The target was an Xcc1710-like domain-containing protein from Acidithiobacillus.

Target sequence: MKLHLQRDAHRNVIHAYGPQGIVIHGENYGQGLLVGAEWLHSPWGPEHADALEFSHFDEVVTRRPDIVLLGTGKHLHFPLELLRALRAAGLAVEVMDTSAACRTYNILLAEDRMVIAALLPPLA

Starting minibinder sequence: DELLEILRRSFGDSPAAEIFAEIVLEAIDELEDEDLSDDEFVDEVYREVFRELVRRGLSPYFFLGGIPYEEEVRLVEFYRRRLRARQ

Here is the predicted structure of the unmutated complex.
């Protein structure tokens, strides 16, 4: 799926996602990914949402974003205990499948929100 | 009616599908007179829908995050056909 937000030389806009991964600044990321407007970390996280742990979000906690989008892969997984811990640490976390997280990230980026997307591979 | 059918695949017969369809159609009406390309139109519809959901006190994450990839493809095609019909 190609996303339509204009490419920005300074900000990490998601341009596409699909079976091969997530495309940002012409680079394809086939593994898990943390992305914010001006920084990116890959590989990130476990292979599957069931193995997500609080420690995977240490960098996110340090950065104190306005919102965190958790993309749980091909299907929505709702890790209740993890979400409680993340919210107790002060994070505003929204959970969705990775495809939806890619779309929502671009919208929030365009609205000048400090957003971090924590993305498991889109079709994993 | 096509839009509502697409949204019901994700939200069922709940009021959420009807509310979402209403918001999408309002966004299309507000944007159809602007000088936008097909891709800009789709982007602006998503942004306007997000803003309207917030204005109504509804979760944009529930509504926009509730659309799986397969249904997103159908929605994008619907948006583009609506813009063409205006021409």
């Amino acid at each position: 799926m190609k996303l339509h937000l204009q490419r920005d030389a300074h900000r990490n806009v998601i341009h596409a996602y699909g079976p091969q991964g997530i495309v940002i600044h012409g680079e394809n990321y086939g593994q898990g990914l943390l992305v914010g407007a001006e920084w990116l970390h890959s590989p990130w996280g476990p292979e599957h949402a069931d193995a997500l742990e609080f420690s995977h979000f240490d960098e996110v906690v340090t950065r104190r974003p306005d919102i965190v989008l958790l993309g749980t892969g091909k299907h929505l997984h709702f890790p209740l205990e993890l979400l409680r811990a993340l919210r107790a640490a002060g994070l505003a976390v929204e959970v969705m499948d990775t495809s939806a997280a890619c779309r929502t990230y671009n919208i929030l980026l365009a609205e000048d929100r400090m957003v971090i997307a924590a993305l498991l591979p889109p079709l994993a | 009616d096509e839009l509502l059918e697409i949204l019901r695949r994700s939200f069922g017969d709940s009021p959420a599908a009807e509310i979402f369809a209403e918001i999408v159609l309002e966004a299309i009406d507000e944007l159809e007179d602007e000088d936008l390309s097909d891709d800009e139109f789709v982007d602006e519809v998503y942004r306007e829908v997000f803003r309207e959901l917030v204005r109504r006190g509804l979760s944009p994450y529930f509504f926009l995050g509730g659309i799986p990839y397969e249904e997103e493809v159908r929605l994008v095609e619907f948006y583009r056909r609506r813009l063409r019909a205006r021409q």

All structures and effects on binding described here were computed predictions, and none was measured.

Round 1 introduced Glu72→Asp in the binder's helix 5, which made the design more likely to bind, by the model. Glu72 had formed a salt bridge with target Arg103 and a hydrogen bond with target Tyr17, while resting against Arg103 and Met1. Aspartate lost the Met1 contact but kept the rest. Because it is one methylene shorter, it may have held the same polar interactions with less flexibility to give up on binding. The variant became the parent sequence.

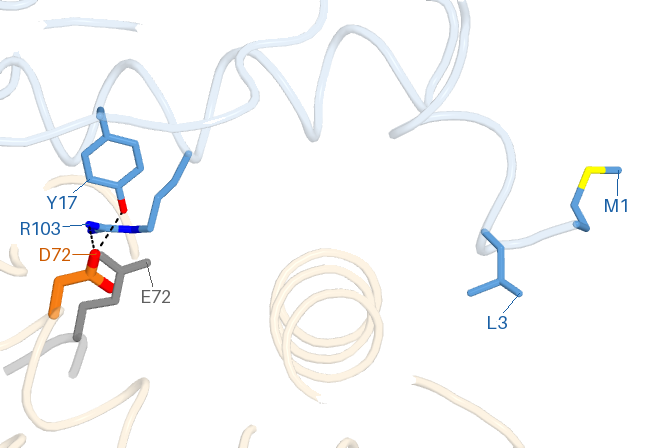
Glu72→Asp is shown with target Met1, Leu3, Tyr17 and Arg103, with the old side chain in gray, the new one in orange and the target's residues in blue. Dashes in these pictures mark polar contacts in a single prediction; the text counts only contacts that most of the models share.

In round 2, Asp43→Val in helix 3 left the design far less likely to bind in the model. Asp43 had lain against target His4 in the starting design but had no consistent target contact in the parent, and the valine variant could not be placed on the target with confidence. The contacts therefore did not explain the loss. Valine removes a charge and, being β-branched, suits a helix poorly, so the effect may have been indirect. The change was discarded.

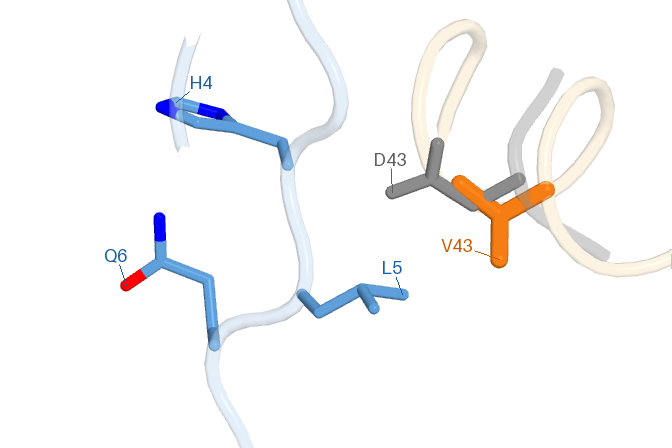
Asp43→Val is shown near target His4, Leu5 and Gln6.

Round 3 tested Tyr46→Lys, also in helix 3, and the predicted likelihood of binding fell sharply. The tyrosine had packed against target Arg103, whereas the lysine variant had no reliable binding position. An aromatic ring offers a broad surface for an arginine side chain to lie on. Lysine probably failed to replace that surface, and it would also have brought a positive charge toward the arginine. Tyr46 was retained.

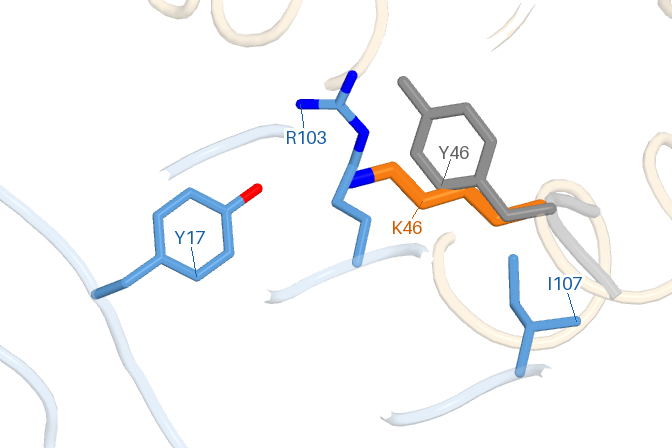
Tyr46→Lys is shown with the variant laid onto the parent's pose, beside target Tyr17, Arg103 and Ile107.

The pair Asp39→Ser/Tyr61→Leu, tried in round 4, was judged by the model much less likely to bind. Asp39, in helix 3, had made no lasting contact with the target in the parent. Tyr61, in helix 4, had sat in a largely hydrophobic patch formed by target Ile67, Leu69, Glu94, Met96, Thr104 and Leu108. With both replaced, the model found no convincing arrangement of the complex. Loss of the well-packed ring was the more plausible cause, although the two effects could not be separated. Neither change was kept.

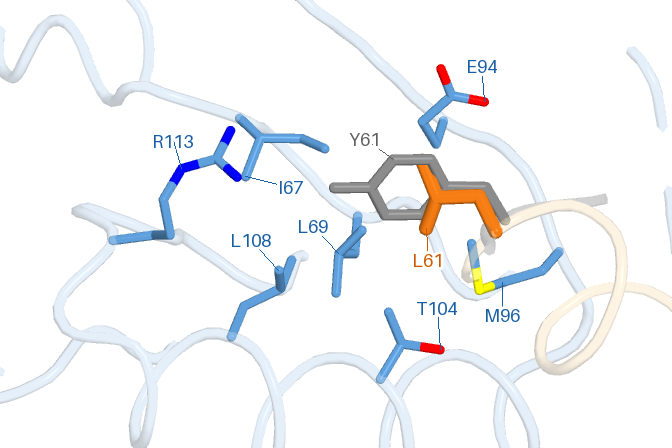
Tyr61→Leu is shown among target Ile67, Leu69, Glu94, Met96, Thr104, Leu108 and Arg113.

Round 5 made the single change Tyr61→Ile, which the model rated far less likely to bind than the parent. The tyrosine's packing in the target's hydrophobic patch gave way to an uncertain placement of the whole binder. Isoleucine is strongly hydrophobic, but it is shorter than tyrosine, branched and without a polar tip. Hydrophobicity alone thus appeared insufficient at this site, and the parent sequence was unchanged.

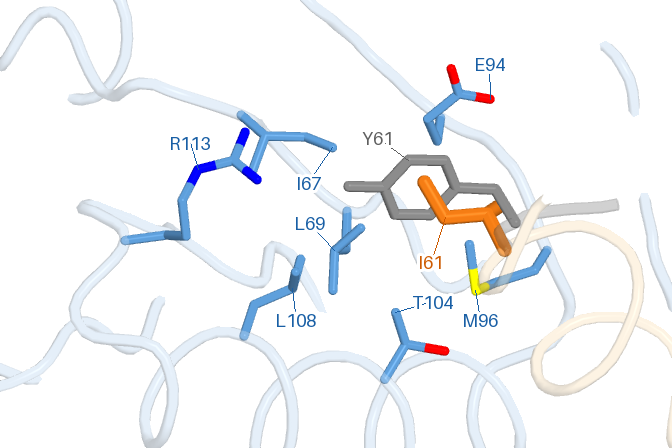
Tyr61→Ile is shown with target Ile67, Leu69, Glu94, Met96, Thr104, Leu108 and Arg113.

With Leu4→Ala/Tyr61→Phe in round 6, binding became much less likely, by the model. Binder position 4, in helix 1, had no regular contact with the target before or after. Phe61 packed against the same target residues as the tyrosine had. Elsewhere, binder Asp39 and Glu40 came to rest on target His4, and binder Asp43 formed a hydrogen bond to its backbone. These contacts gave no reason for the decline, which could have come from the missing hydroxyl, from poorer packing within the binder around Ala4, or from both. The pair was dropped.

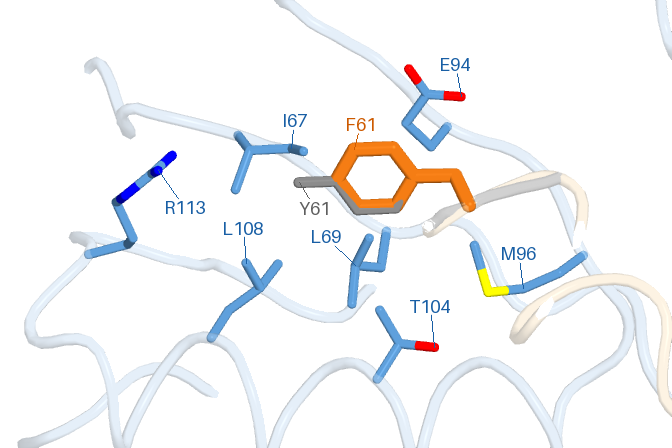
Tyr61→Phe is shown against target Ile67, Leu69, Glu94, Met96, Thr104, Leu108 and Arg113.

Round 7 brought Phe50→Tyr in helix 3, and the model found the variant more likely to bind. Phe50 had packed against Ile107 and Leu108 on a target helix. Tyrosine preserved both contacts, extended the packing to target Glu111 and formed a hydrogen bond with target Arg113. The ring evidently lay where a hydrophobic surface met charged residues, so a hydroxyl could gain a polar partner without displacing it. Tyr50 joined Asp72 in the parent sequence.

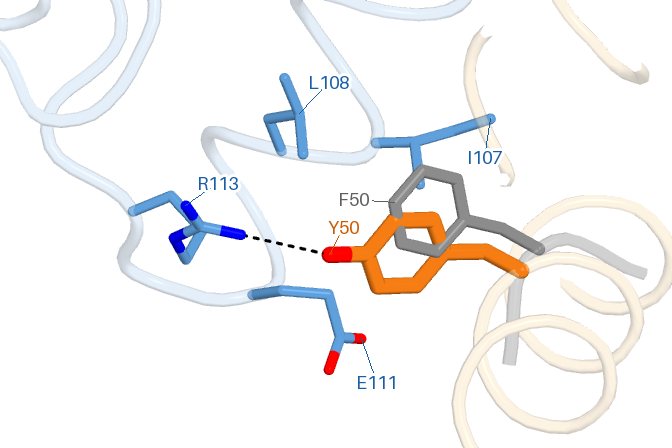
Phe50→Tyr is shown with target Ile107, Leu108, Glu111 and Arg113.

Round 8 applied Tyr61→Phe alone, producing a large drop in the modelled likelihood of binding. Both rings packed against target Ile67, Leu69, Glu94, Thr104 and Leu108, so the contacts again offered no explanation. This time, however, the hydroxyl was the only difference, and its removal was enough to cause the loss. It may have suited the polar edge of the patch near Glu94, although no hydrogen bond was identified there. Tyr61 stayed in place.

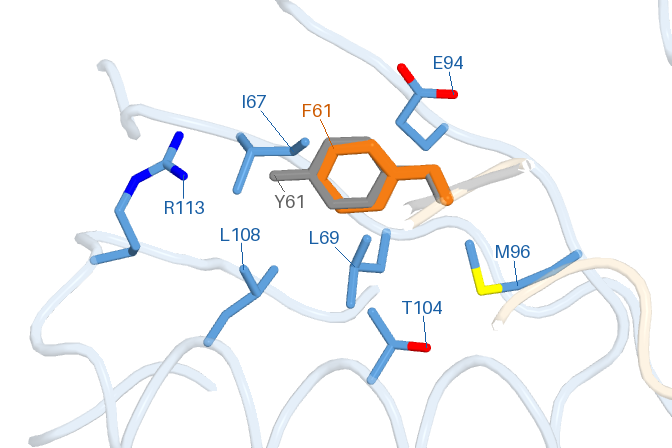
Tyr61→Phe is shown in the site formed by target Ile67, Leu69, Glu94, Met96, Thr104, Leu108 and Arg113.

In round 9, Val54→Lys/Tyr69→His yielded a design that was far more likely to bind, by the model. Binder Tyr69, in helix 5, had packed against target Tyr17 and Ser99 and made a backbone hydrogen bond with Ser99. His69 kept that bond and the Tyr17 packing, added a hydrogen bond to Tyr17, and packed against target Met1 and Leu123 instead of Ser99. In helix 3, Val54 had made no persistent target contact, and Lys54 lay close to the like charge of target Arg113, an arrangement that would ordinarily be unfavorable. The contacts pointed to the compact, hydrogen-bonding imidazole as the source of the gain, but neither change was tested alone. Both were carried into the parent sequence.

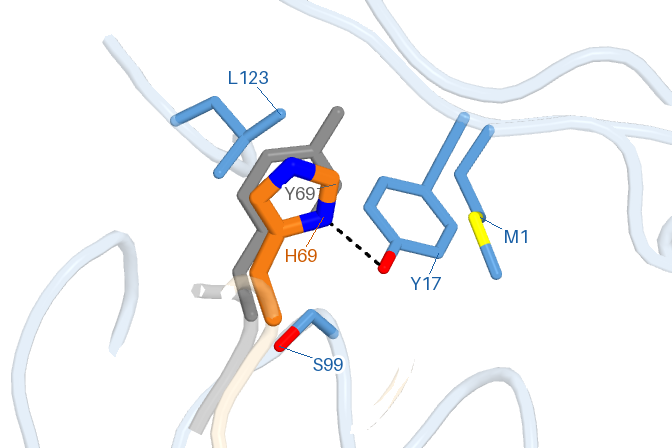
Tyr69→His is shown with target Met1, Tyr17, Ser99 and Leu123.

Asp43→Ser, in round 10, lowered the predicted likelihood of binding. The aspartate had only grazed target His4 and Arg103, and the serine made similarly faint contact with target Leu5. Binder Leu64 and Ile67 gained backbone hydrogen bonds to Arg103, and binder Asp72 packed against it, yet the design still fared worse, so the contacts did not account for the result. Serine and valine both removed a negative charge, which suggested that the charge was useful near Arg103 or within the binder's own helix. The aspartate was kept.

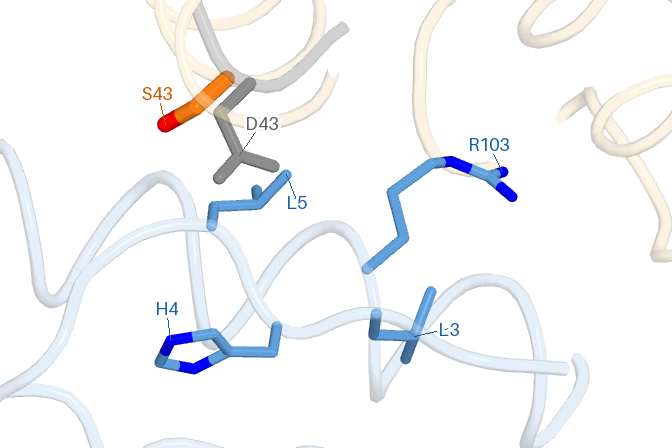
Asp43→Ser is shown near target Leu3, His4, Leu5 and Arg103.

Round 11 examined His69→Lys in the binder, a change that the model considered much less likely to bind. Histidine had packed against target Met1, Tyr17 and Leu123 and had hydrogen bonded to Tyr17, besides its backbone bond with Ser99. No dependable complex was obtained with lysine. Since both tyrosine and histidine had supported a defined interface, the site seemed to prefer a flat ring to a flexible, charged chain. His69 remained in the parent.

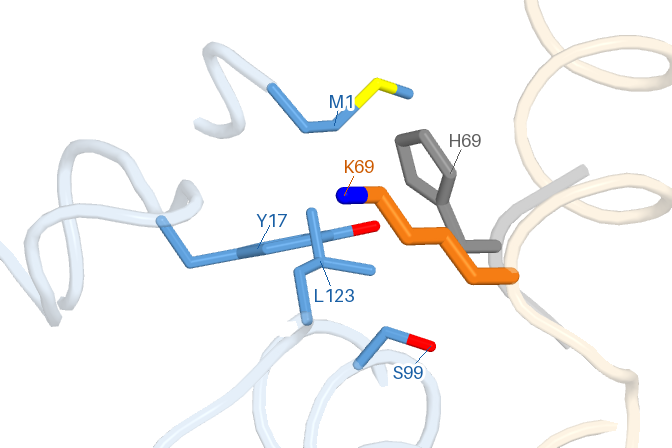
His69→Lys is shown with the variant superimposed on the parent's pose, among target Met1, Tyr17, Ser99 and Leu123.

For round 12, Ile67→Asn was made in the binder's loop between helices 4 and 5, and binding was predicted to be far less likely. The isoleucine had merely brushed target Ala100, yet the asparagine variant could not be positioned with any certainty. So slight a contact did not explain so large an effect. The isoleucine may instead have shaped the loop or packed within the binder, helping to position Tyr61 and His69 on either side. The change was not adopted.

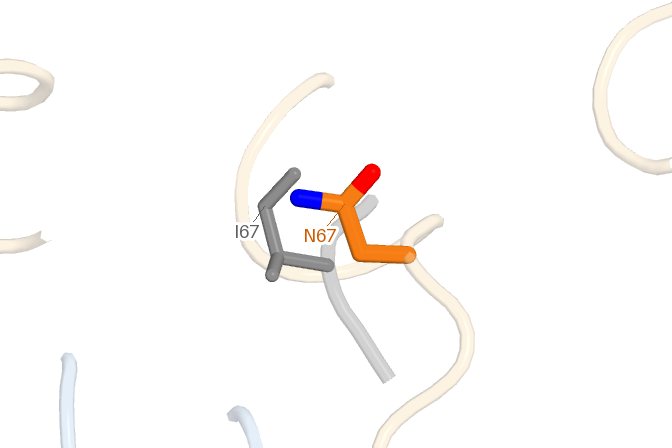
Ile67→Asn in the binder is shown, with no target residue close enough to be drawn.

Round 13 tested Tyr46→Glu, and by the model this variant was much less likely to bind. In the parent, Tyr46 had packed against target Arg103 and Ile107. Glutamate only skimmed Ile107 and formed no salt bridge with the arginine, and binder Leu64 also lost its hold on Ile107. A backbone hydrogen bond from binder Ile67 to Arg103 and new packing of Asp72 on that residue did not compensate. Replacements of either charge had now been unfavorable, implying that the position depended on the ring's packing surface. The parent kept its tyrosine.

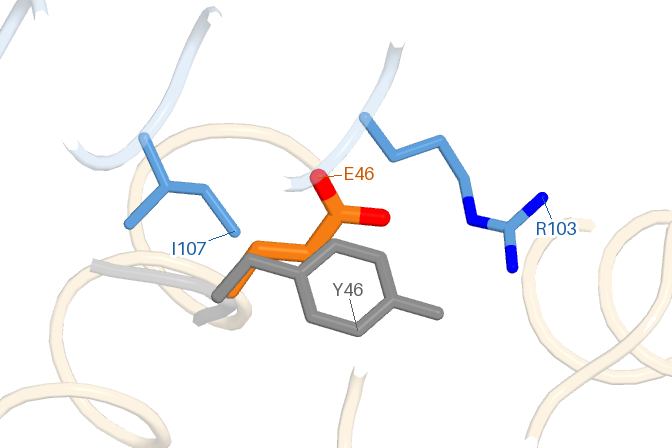
Tyr46→Glu is shown beside target Arg103 and Ile107.

Round 14 combined Tyr61→His/Ile67→Leu in the binder, and the model's likelihood of binding dropped steeply. Tyr61 had occupied the target's hydrophobic patch and binder Ile67 had lightly touched target Ala100, but the variant had no well-defined place on the target. Histidine offers a ring and polar atoms, though it is smaller than tyrosine and may not have spanned the patch. Leucine could also have disturbed the loop, so the loss could not be assigned to either change. Both were set aside.

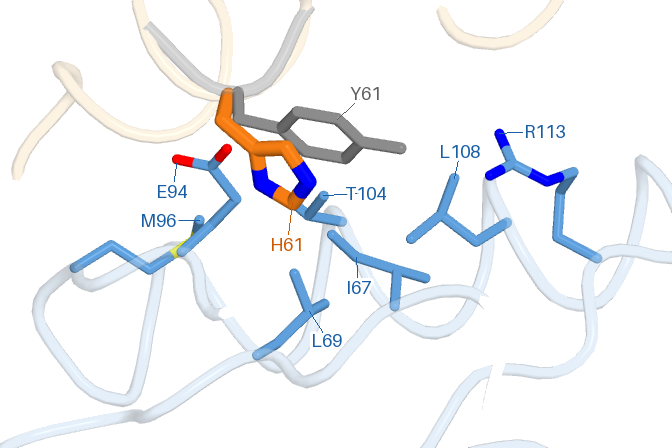
Tyr61→His is shown with the variant laid onto the parent's pose, among target Ile67, Leu69, Glu94, Met96, Thr104, Leu108 and Arg113.

After Arg47→His in helix 3, in round 15, the design was less likely to bind, by the model. Arg47 had formed a salt bridge with target Glu111, packed against target Ala110 and hydrogen bonded to its backbone. Histidine made only glancing contacts with target Arg7, Ile107, Ala110 and Glu111, while binder Asp72 gained packing on Arg103. Being shorter and mostly neutral, histidine presumably lacked the reach and charge to engage this end of the target helix. Arg47 was retained.

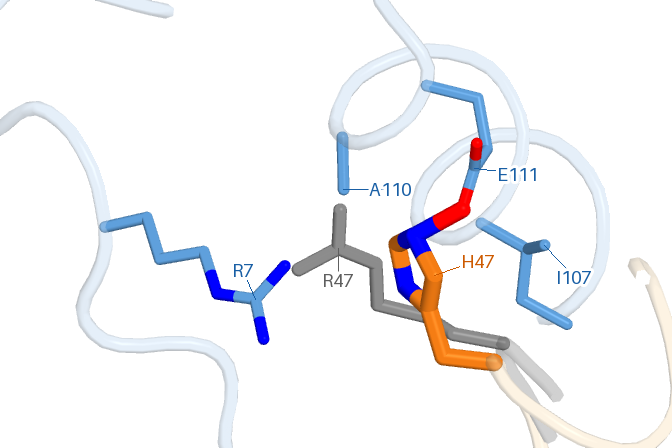
Arg47→His is shown with target Arg7, Ile107, Ala110 and Glu111.

Round 16 introduced Tyr61→Met/Val76→Trp, which the model found far less likely to bind. Tyr61 had packed into its usual patch, and Val76, in helix 5, had been in marginal contact with target Met1 and Arg103. The variant gave no trustworthy binding arrangement. Methionine lacked both the ring and the hydroxyl, and the bulky tryptophan may have crowded the region around Arg103, but their contributions were not resolved. Neither entered the parent sequence.

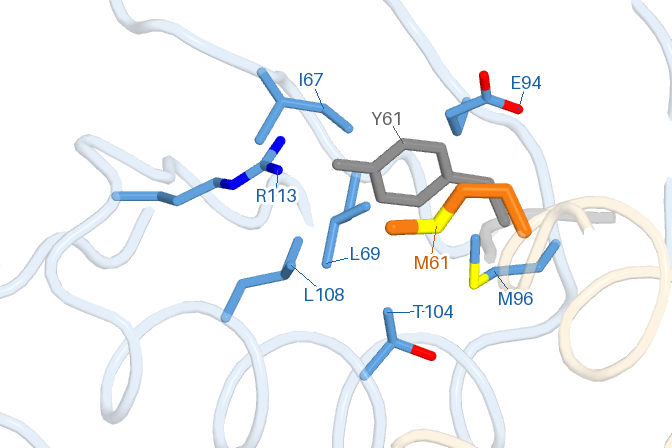
Tyr61→Met is shown with target Ile67, Leu69, Glu94, Met96, Thr104, Leu108 and Arg113.

The best design overall was the one from round 9, carrying Phe50→Tyr/Val54→Lys/Tyr69→His/Glu72→Asp. By the model, it was far more likely to bind than the starting design, and its interface was predicted with confidence.

Final minibinder sequence: DELLEILRRSFGDSPAAEIFAEIVLEAIDELEDEDLSDDEFVDEVYREVYRELKRRGLSPYFFLGGIPHEEDVRLVEFYRRRLRARQ

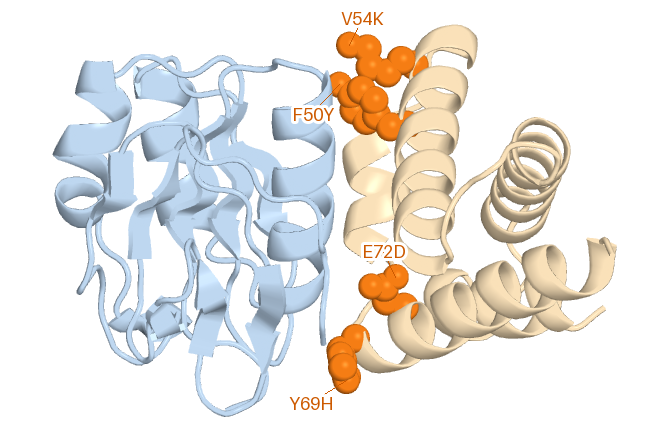
The whole final complex is shown with the target in pale blue, the binder in pale orange and the side chains that differ from the start as orange spheres.

Overall, the predictions favored a binder that covered the target's hydrophobic surface with aromatic rings and met the neighboring polar residues with matching partners. Binder position 61 needed tyrosine against target Ile67, Leu69, Glu94, Thr104 and Leu108, and even phenylalanine was a poor substitute. Along the target helix, the model favored Tyr46 on Arg103 and Ile107, and Tyr50 on Ile107 and Leu108 with a hydrogen bond to Arg113, while binder Leu64 added packing on Ile107. Charge pairing came from binder Arg47 and Arg51 with target Glu111, and from a short acid, Asp72, with target Arg103. Near target Met1, Tyr17 and Leu123, the favored design placed a small hydrogen-bonding ring at binder position 69, supported by Val73 on Met1, although the benefit of His69 was never separated from that of Lys54. The predictions argued against charged side chains at binder position 46, lysine at 69, histidine at 47 and every replacement tried at 61. They also favored leaving binder Asp43 and Ile67 alone, even though these residues scarcely contacted the target.